Editing a minibinder against a transcriptional repressor

The target was a transcriptional repressor from unclassified Elusimicrobiota, or possibly one domain of that protein. Its binding site lay mostly on helices, with strands and loops also contributing.

Target sequence: MKTREEIQGVFKAKQVPLTHQRLAVYEELSKRKDHPSAEALYEALKKSYPSLSLATVYKTLQTLHDMGMVSRVPSPIAQARYDACMDVHHHAVCVSCGKISDVFDPKLDAVAVPSLPGFEIAGHSVHFHGRCAKCAKANGSKAS

Starting minibinder, 87 residues: SEEEERLRRRRKLAMRFLGILYLENIGEVTEEEKDEFFDLLDEMERDLLKVVGREELSDEEVEEEFRKLLEKYERKFREMKERHRNQ

A model of the two together, with the target as the first chain:
Amino acid sequence: MKTREEIQGVFKAKQVPLTHQRLAVYEELSKRKDHPSAEALYEALKKSYPSLSLATVYKTLQTLHDMGMVSRVPSPIAQARYDACMDVHHHAVCVSCGKISDVFDPKLDAVAVPSLPGFEIAGHSVHFHGRCAKCAKANGSKAS
Amino acid sequence: SEEEERLRRRRKLAMRFLGILYLENIGEVTEEEKDEFFDLLDEMERDLLKVVGREELSDEEVEEEFRKLLEKYERKFREMKERHRNQ
Repeated sequence: MKTREEIQGVFKAKQVPLTHQRLAVYEELSKRKDHPSAEALYEALKKSYPSLSLATVYKTLQTLHDMGMVSRVPSPIAQARYDACMDVHHHAVCVSCGKISDVFDPKLDAVAVPSLPGFEIAGHSVHFHGRCAKCAKANGSKAS
Repeated sequence: SEEEERLRRRRKLAMRFLGILYLENIGEVTEEEKDEFFDLLDEMERDLLKVVGREELSDEEVEEEFRKLLEKYERKFREMKERHRNQ
């Protein structure tokens, strides 16, 4: 987790103003492991920042994404989810409830980059889809 | 109270409609278009919140107004893209 001084340094170097609201969004996101949506961040912060709008949360997250401080986790469910962990890793998404789990596996990091004519491949990430244990049991089934 | 719970439900639905506009379009927004796009989100959020507070409307009528707002702002987004394409 970056200190506030480190965060200020990144914003200053990029010539992007660091407002109290922007800092609050980053700090809330960076302490969470549950890959929140923009809506979840907004709800967590609204009590402390009553003038905060959801549009401002989306804008802040986009700014942080463009600065390389957060990533957007793709989901087959409609909500965008966010992650402040920029270490190499991958994700598994529950298609029933939207739970996102981190996947750390050096074999996935090392997947061979294919040759693609006319395209310079810069990286990869692996996204798995499935059902978490709770949803796999679904209504009335068990496997506690 | 029931009124507080109703407003909470309506605000949650409003936020989902705003999220639809964002998610469906953000991938096509260029650096030059970003400020205008987020201004559209701000405008839509304000319009959605005005509808949330209309106590005379049923929840079904509120959802219909939200759909109309989404259509309005999707059109504004397409107009934005056309302006930047023609430059």

All structures and binding outcomes here were computed rather than measured.

In the starting model, the binder's first helix laid Met15, Leu18, Tyr22, Leu23 and Ile26 against the target, and its second helix supplied Lys34, Phe38 and Glu45. Each variant was made from the best design so far, called the incumbent, and compared with it.

1. Against the target, L23E made for a better predicted binder. The binder's Leu23 had rested against the target's loop residues Ala78, Gln79 and Ala80, whereas glutamate formed a hydrogen bond to the Ala80 backbone. Exposed loop backbone can offer unpaired NH groups, which probably suited a carboxylate better than a hydrocarbon. This variant became the incumbent.

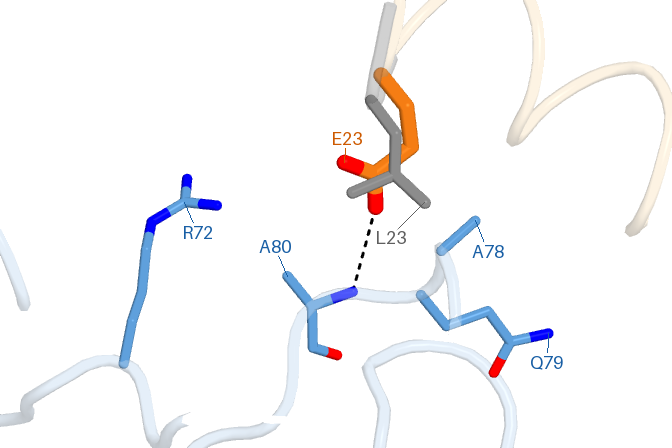
L23E beside target Arg72, Ala78, Gln79 and Ala80, with the old side chain in gray, the new one in orange and target residues in blue. Here and below, any dashes link polar atoms that lie close in one sampled model; the text counts only contacts that most of the models share.

2. The computed binding outcome for E45A, relative to the incumbent, was a loss. The binder's Glu45 had hydrogen-bonded to the backbone of target Leu54 and Ala55, at the start of a helix, where free NH groups typically welcome a negative charge. Alanine made no lasting contact, and a new contact between binder Asp42 and target Ala55 evidently did not compensate.

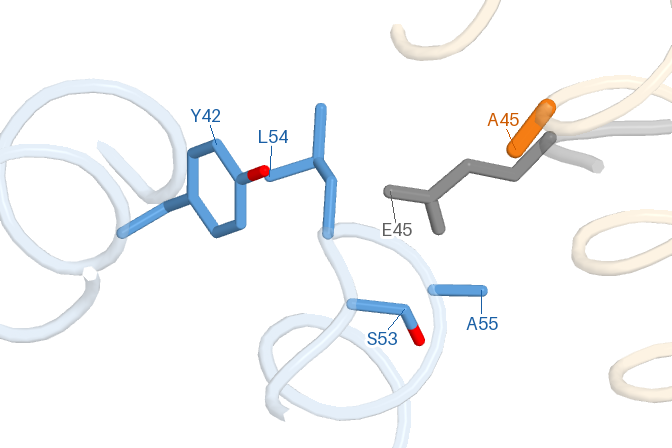
E45A with target Tyr42, Ser53, Leu54 and Ala55.

3. In silico, M15I, R16Q, L18A and E45R together were expected to lower affinity sharply. The binder's Met15, Leu18 and Glu45 had all converged on target Leu54, while its Arg16 only grazed target Glu39. The variant could not be placed reliably, so its contacts were unknown and no single edit could be blamed.

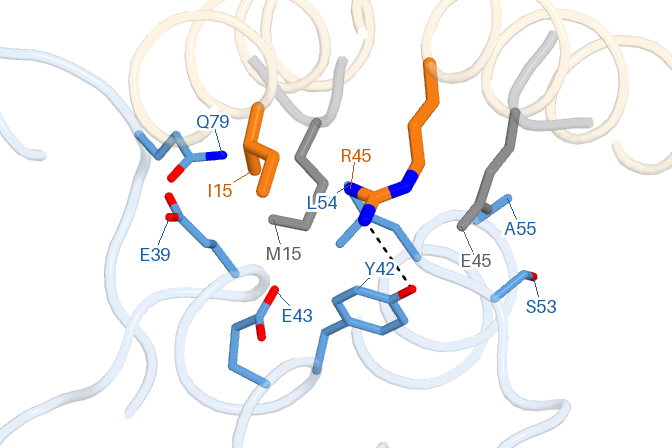
M15I and E45R with target Glu39, Tyr42, Ser53, Leu54 and Ala55.

4. F38R appeared to impair modelled binding. The binder's Phe38 had lain against target Tyr58, Lys59 and Gln62. Of these, arginine kept only Lys59, hydrogen-bonding to its backbone, and it also came near target Arg22. Lost packing and charge repulsion plausibly outweighed the gains, which included a salt bridge from binder Asp42 to target Lys59.

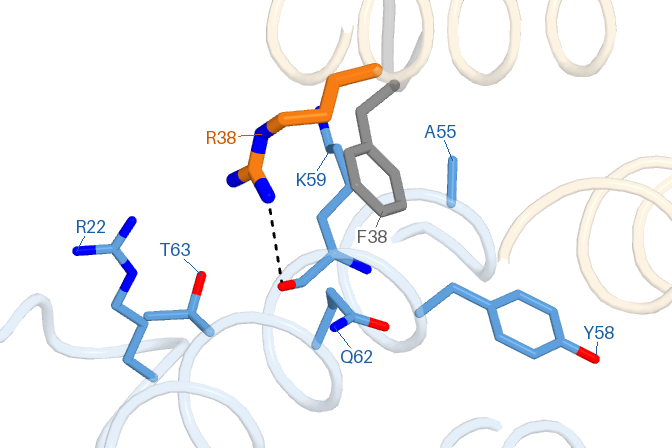
F38R with target Arg22, Tyr58, Lys59 and Gln62.

5. For the variant combining L21F, Y22F, G27D and E31P, predicted binding strength grew. On the binder's first helix, Asp27 gained a salt bridge to target Arg72, Phe22 stayed against target Tyr58 but lacked the tyrosine's hydrogen bond to target Gln62, and position 21 remained out of contact. On the second helix, Pro31 removed a negative charge near target Asp66, Leu41 met target Ala55, and Asp42 paired with target Lys59. Better charge matching was a likely cause, though no edit was tested alone. All four were carried into the new incumbent.

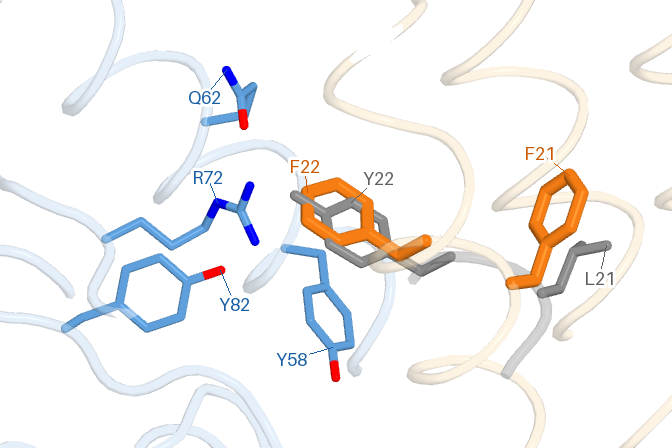
Y22F and L21F with target Tyr58, Gln62, Arg72 and Tyr82.

6. E64R made for an essentially unchanged binder in the prediction. Position 64, on the binder's third helix, did not engage the target with either charge, and the edit was not kept.

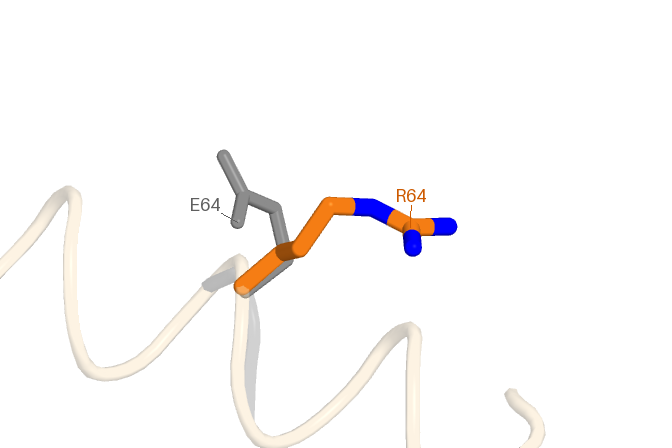
E64R, with no target residue near enough to be drawn.

7. For L18M, E23R, L41I and E45R together, the computed outcome against the incumbent was a large loss. Binder Met18 still reached target Leu54, binder Ile41 touched target Ala55 and Tyr58, and binder Arg23 found new backbone partners in target Ser75, Ile77 and Ala78. However, the binder's Arg45 lost the glutamate's hydrogen bonds, and its Asp42 lost the salt bridge. A positive charge at the start of the target helix was a reasonable suspect, but was not isolated.

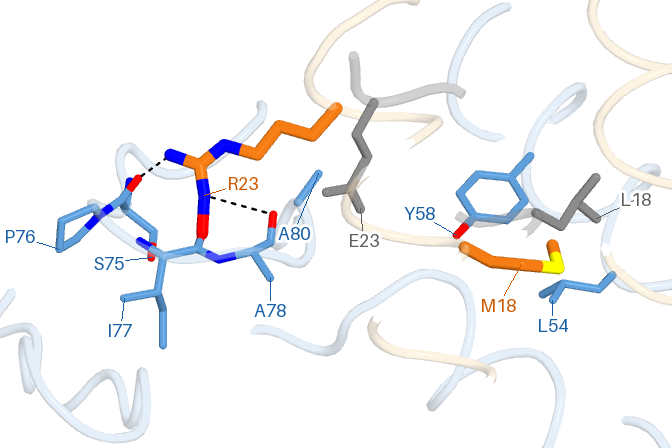
E23R and L18M with target Leu54, Ser75, Ile77, Ala78 and Ala80.

8. E45T was expected, in silico, to lower affinity. The incumbent's Glu45 hydrogen-bonded to target Ser53 as well as to the backbone of Leu54 and Ala55, whereas threonine merely brushed Ala55. Although polar, it probably lacked the reach and charge to take over.

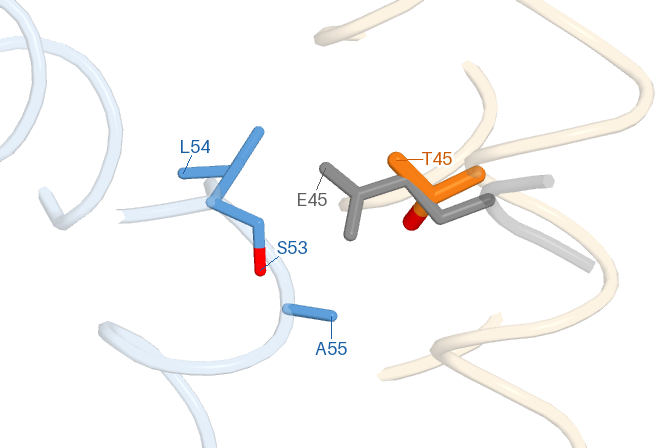
E45T with target Ser53, Leu54 and Ala55.

9. F22L appeared to impair predicted binding severely. Leucine still touched target Tyr58, as phenylalanine had, while binder Leu41 slipped away from target Ala55. These contacts did not explain so large a drop, though a flat aromatic ring may have fitted against Tyr58 more closely than a branched chain could.

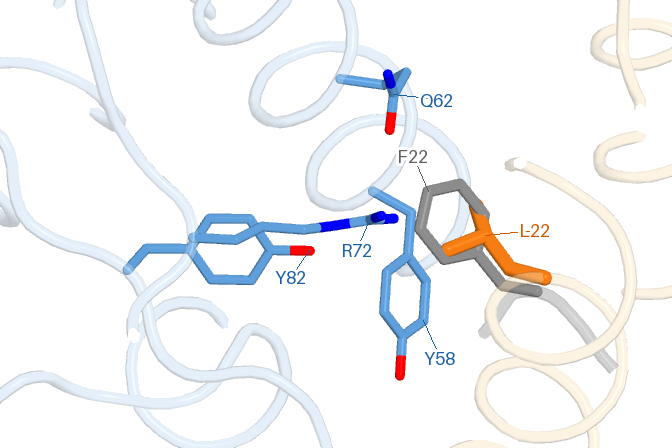
F22L with target Tyr58, Gln62, Arg72 and Tyr82.

10. For the M44H variant, modelled binding strength persisted at about the same level. Neither side chain at this second-helix position made steady contact with the target. Nearby, the binder gained packing against target Tyr58 and lost its polar links to target Lys59 and Ser53, with little net effect. The incumbent stayed.

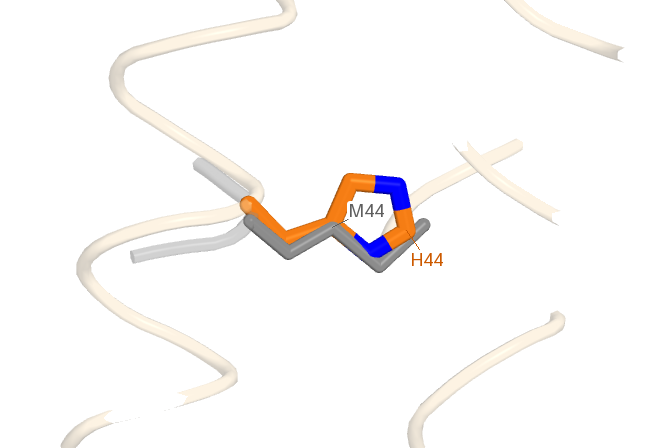
M44H, with no target residue close enough to appear.

11. Against the target, D42E made for a binder of much the same predicted strength. The binder's Asp42 had formed a salt bridge with target Lys59, and the longer glutamate leaned on target Ala55 instead. The bridge therefore seemed dispensable, or was offset as binder Phe38 and Leu41 settled against target Tyr58. Asp42 was retained.

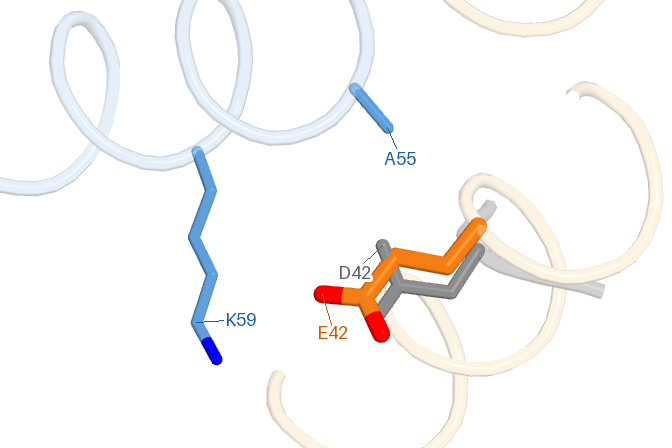
D42E with target Ala55 and Lys59.

12. The predicted binding outcome for L18A, E23V, D27V and E45R was a heavy loss relative to the incumbent. The replaced side chains had held target Leu54 and Ala55, the Ala80 backbone and Arg72. No trustworthy binding arrangement emerged, perhaps because separate anchors were removed at once.

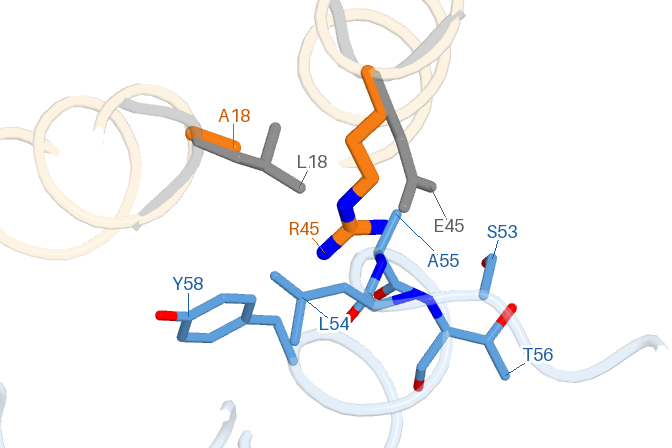
E45R and L18A, laid onto the incumbent's pose, with target Ser53, Leu54, Ala55 and Tyr58.

13. In silico, L18F, G19L, F22M and D42Y were expected to reduce affinity greatly. Binder Phe18 extended to target Tyr58, and binder Leu19 reached target Glu39, Tyr58 and Gln79, where glycine had hardly made contact. The binder's new Tyr42 exchanged the salt bridge for packing and a hydrogen bond to target Thr56, and its Met22 remained on target Tyr58. Added bulk may have wedged the surfaces apart, since binder Ile26 and Leu41 lost their contacts. Losing the ring at position 22 may also have mattered.

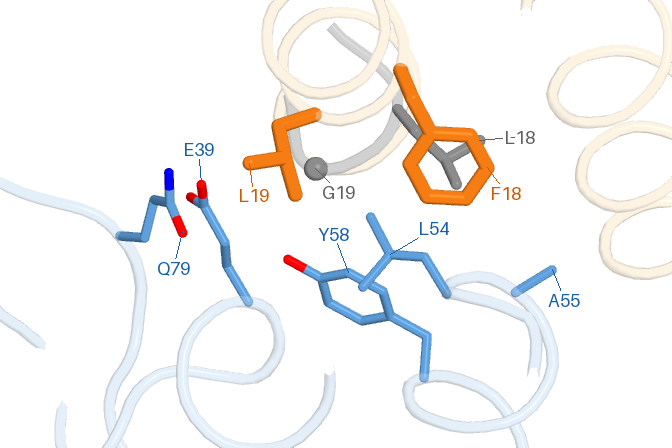
L18F and G19L with target Glu39, Leu54, Tyr58 and Gln79.

14. K12H, F22L, D27W and E45I together appeared to weaken computed binding drastically. Binder Trp27 spread over target Leu61, Gln62, His65, Arg72 and Tyr82 at the cost of the salt bridge. The binder's Leu22 touched target Ala55 and Tyr58, its position 12 stayed peripheral, and its Ile45 made no stable contact. The whole binder shifted, taking its Leu18 off target Leu54 and Ala55. The broad tryptophan contact did not rescue a combination containing the already unfavorable F22L.

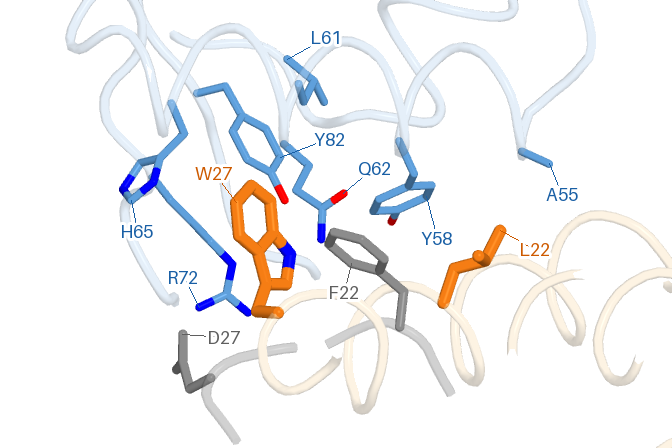
D27W and F22L with target Tyr58, Leu61, Gln62, His65, Arg72 and Tyr82.

15. For the E45S variant, predicted binding strength shrank. Serine only skimmed target Ala55 and reproduced none of the glutamate's hydrogen bonds. As with alanine and threonine, a short neutral side chain seemed unable to engage the start of the target helix.

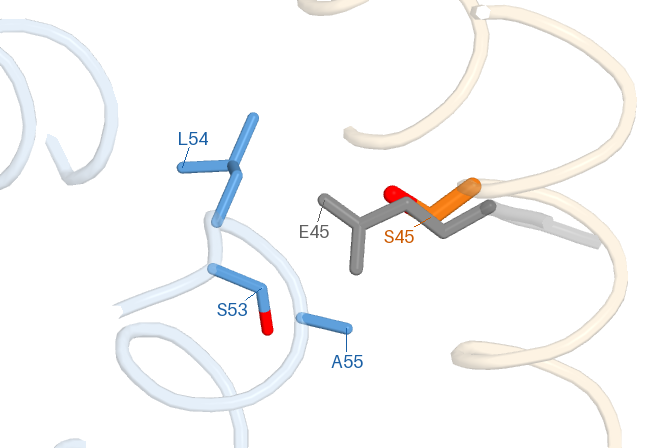
E45S with target Ser53, Leu54 and Ala55.

16. F22I, E23A, I26P and L41G made for a far worse binder in the model. Binder Ile22 touched target Ala55 and Tyr58, but the binder's Ala23 let go of the target loop, and its Pro26 and Gly41 scarcely reached target Gln62 and Ala55, respectively. Proline and glycine may also have destabilized their helices, though the individual effects could not be separated.

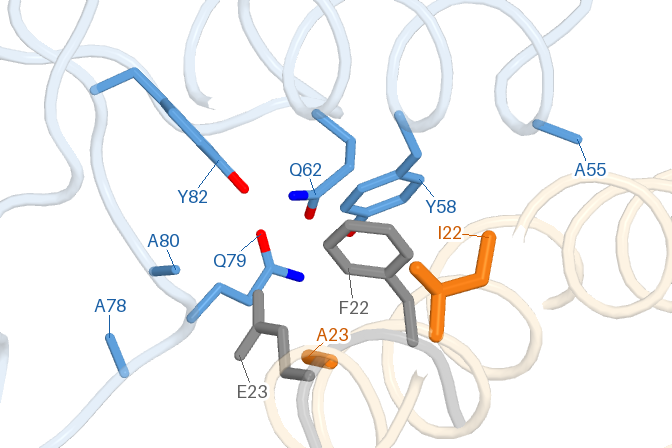
F22I and E23A with target Ala55, Tyr58, Gln79 and Ala80.

The best design overall was variant 5, which carried L21F, Y22F, L23E, G27D and E31P. It was predicted to bind far better than the start, with a confidently modelled interface.

Final sequence: SEEEERLRRRRKLAMRFLGIFFEENIDEVTPEEKDEFFDLLDEMERDLLKVVGREELSDEEVEEEFRKLLEKYERKFREMKERHRNQ

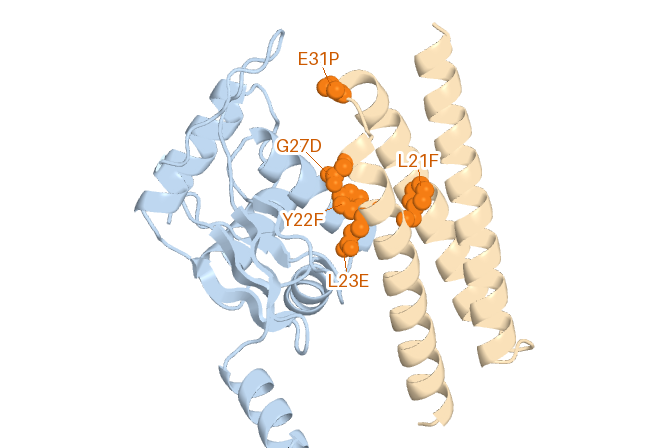
The final complex, with the target in pale blue, the binder in pale orange and side chains that differ from the start as orange spheres.

The predictions favored a binder that surrounded a hydrophobic center with well-placed charges. Single edits gave the clearest evidence, supporting binder Glu45 at the target helix beginning with Leu54 and Ala55, an aromatic ring at binder position 22 against target Tyr58, and binder Glu23 at the target's Ala80 backbone. They also favored phenylalanine over arginine at binder position 38, beside target Lys59 and Gln62.

The binder's Met15, Leu18, Ile26 and Leu41 completed the packing, and its Asp27 and Lys34 paired with target Arg72 and Asp66, respectively, although none of these was tested alone. Binder position 42 accepted either acidic residue, and positions 44 and 64 tolerated the edits tried. The predictions disfavored short neutral residues at binder position 45, leucine at 22, and combinations that put arginine at 45, added bulk at 18 and 19, or placed proline at 26 and glycine at 41.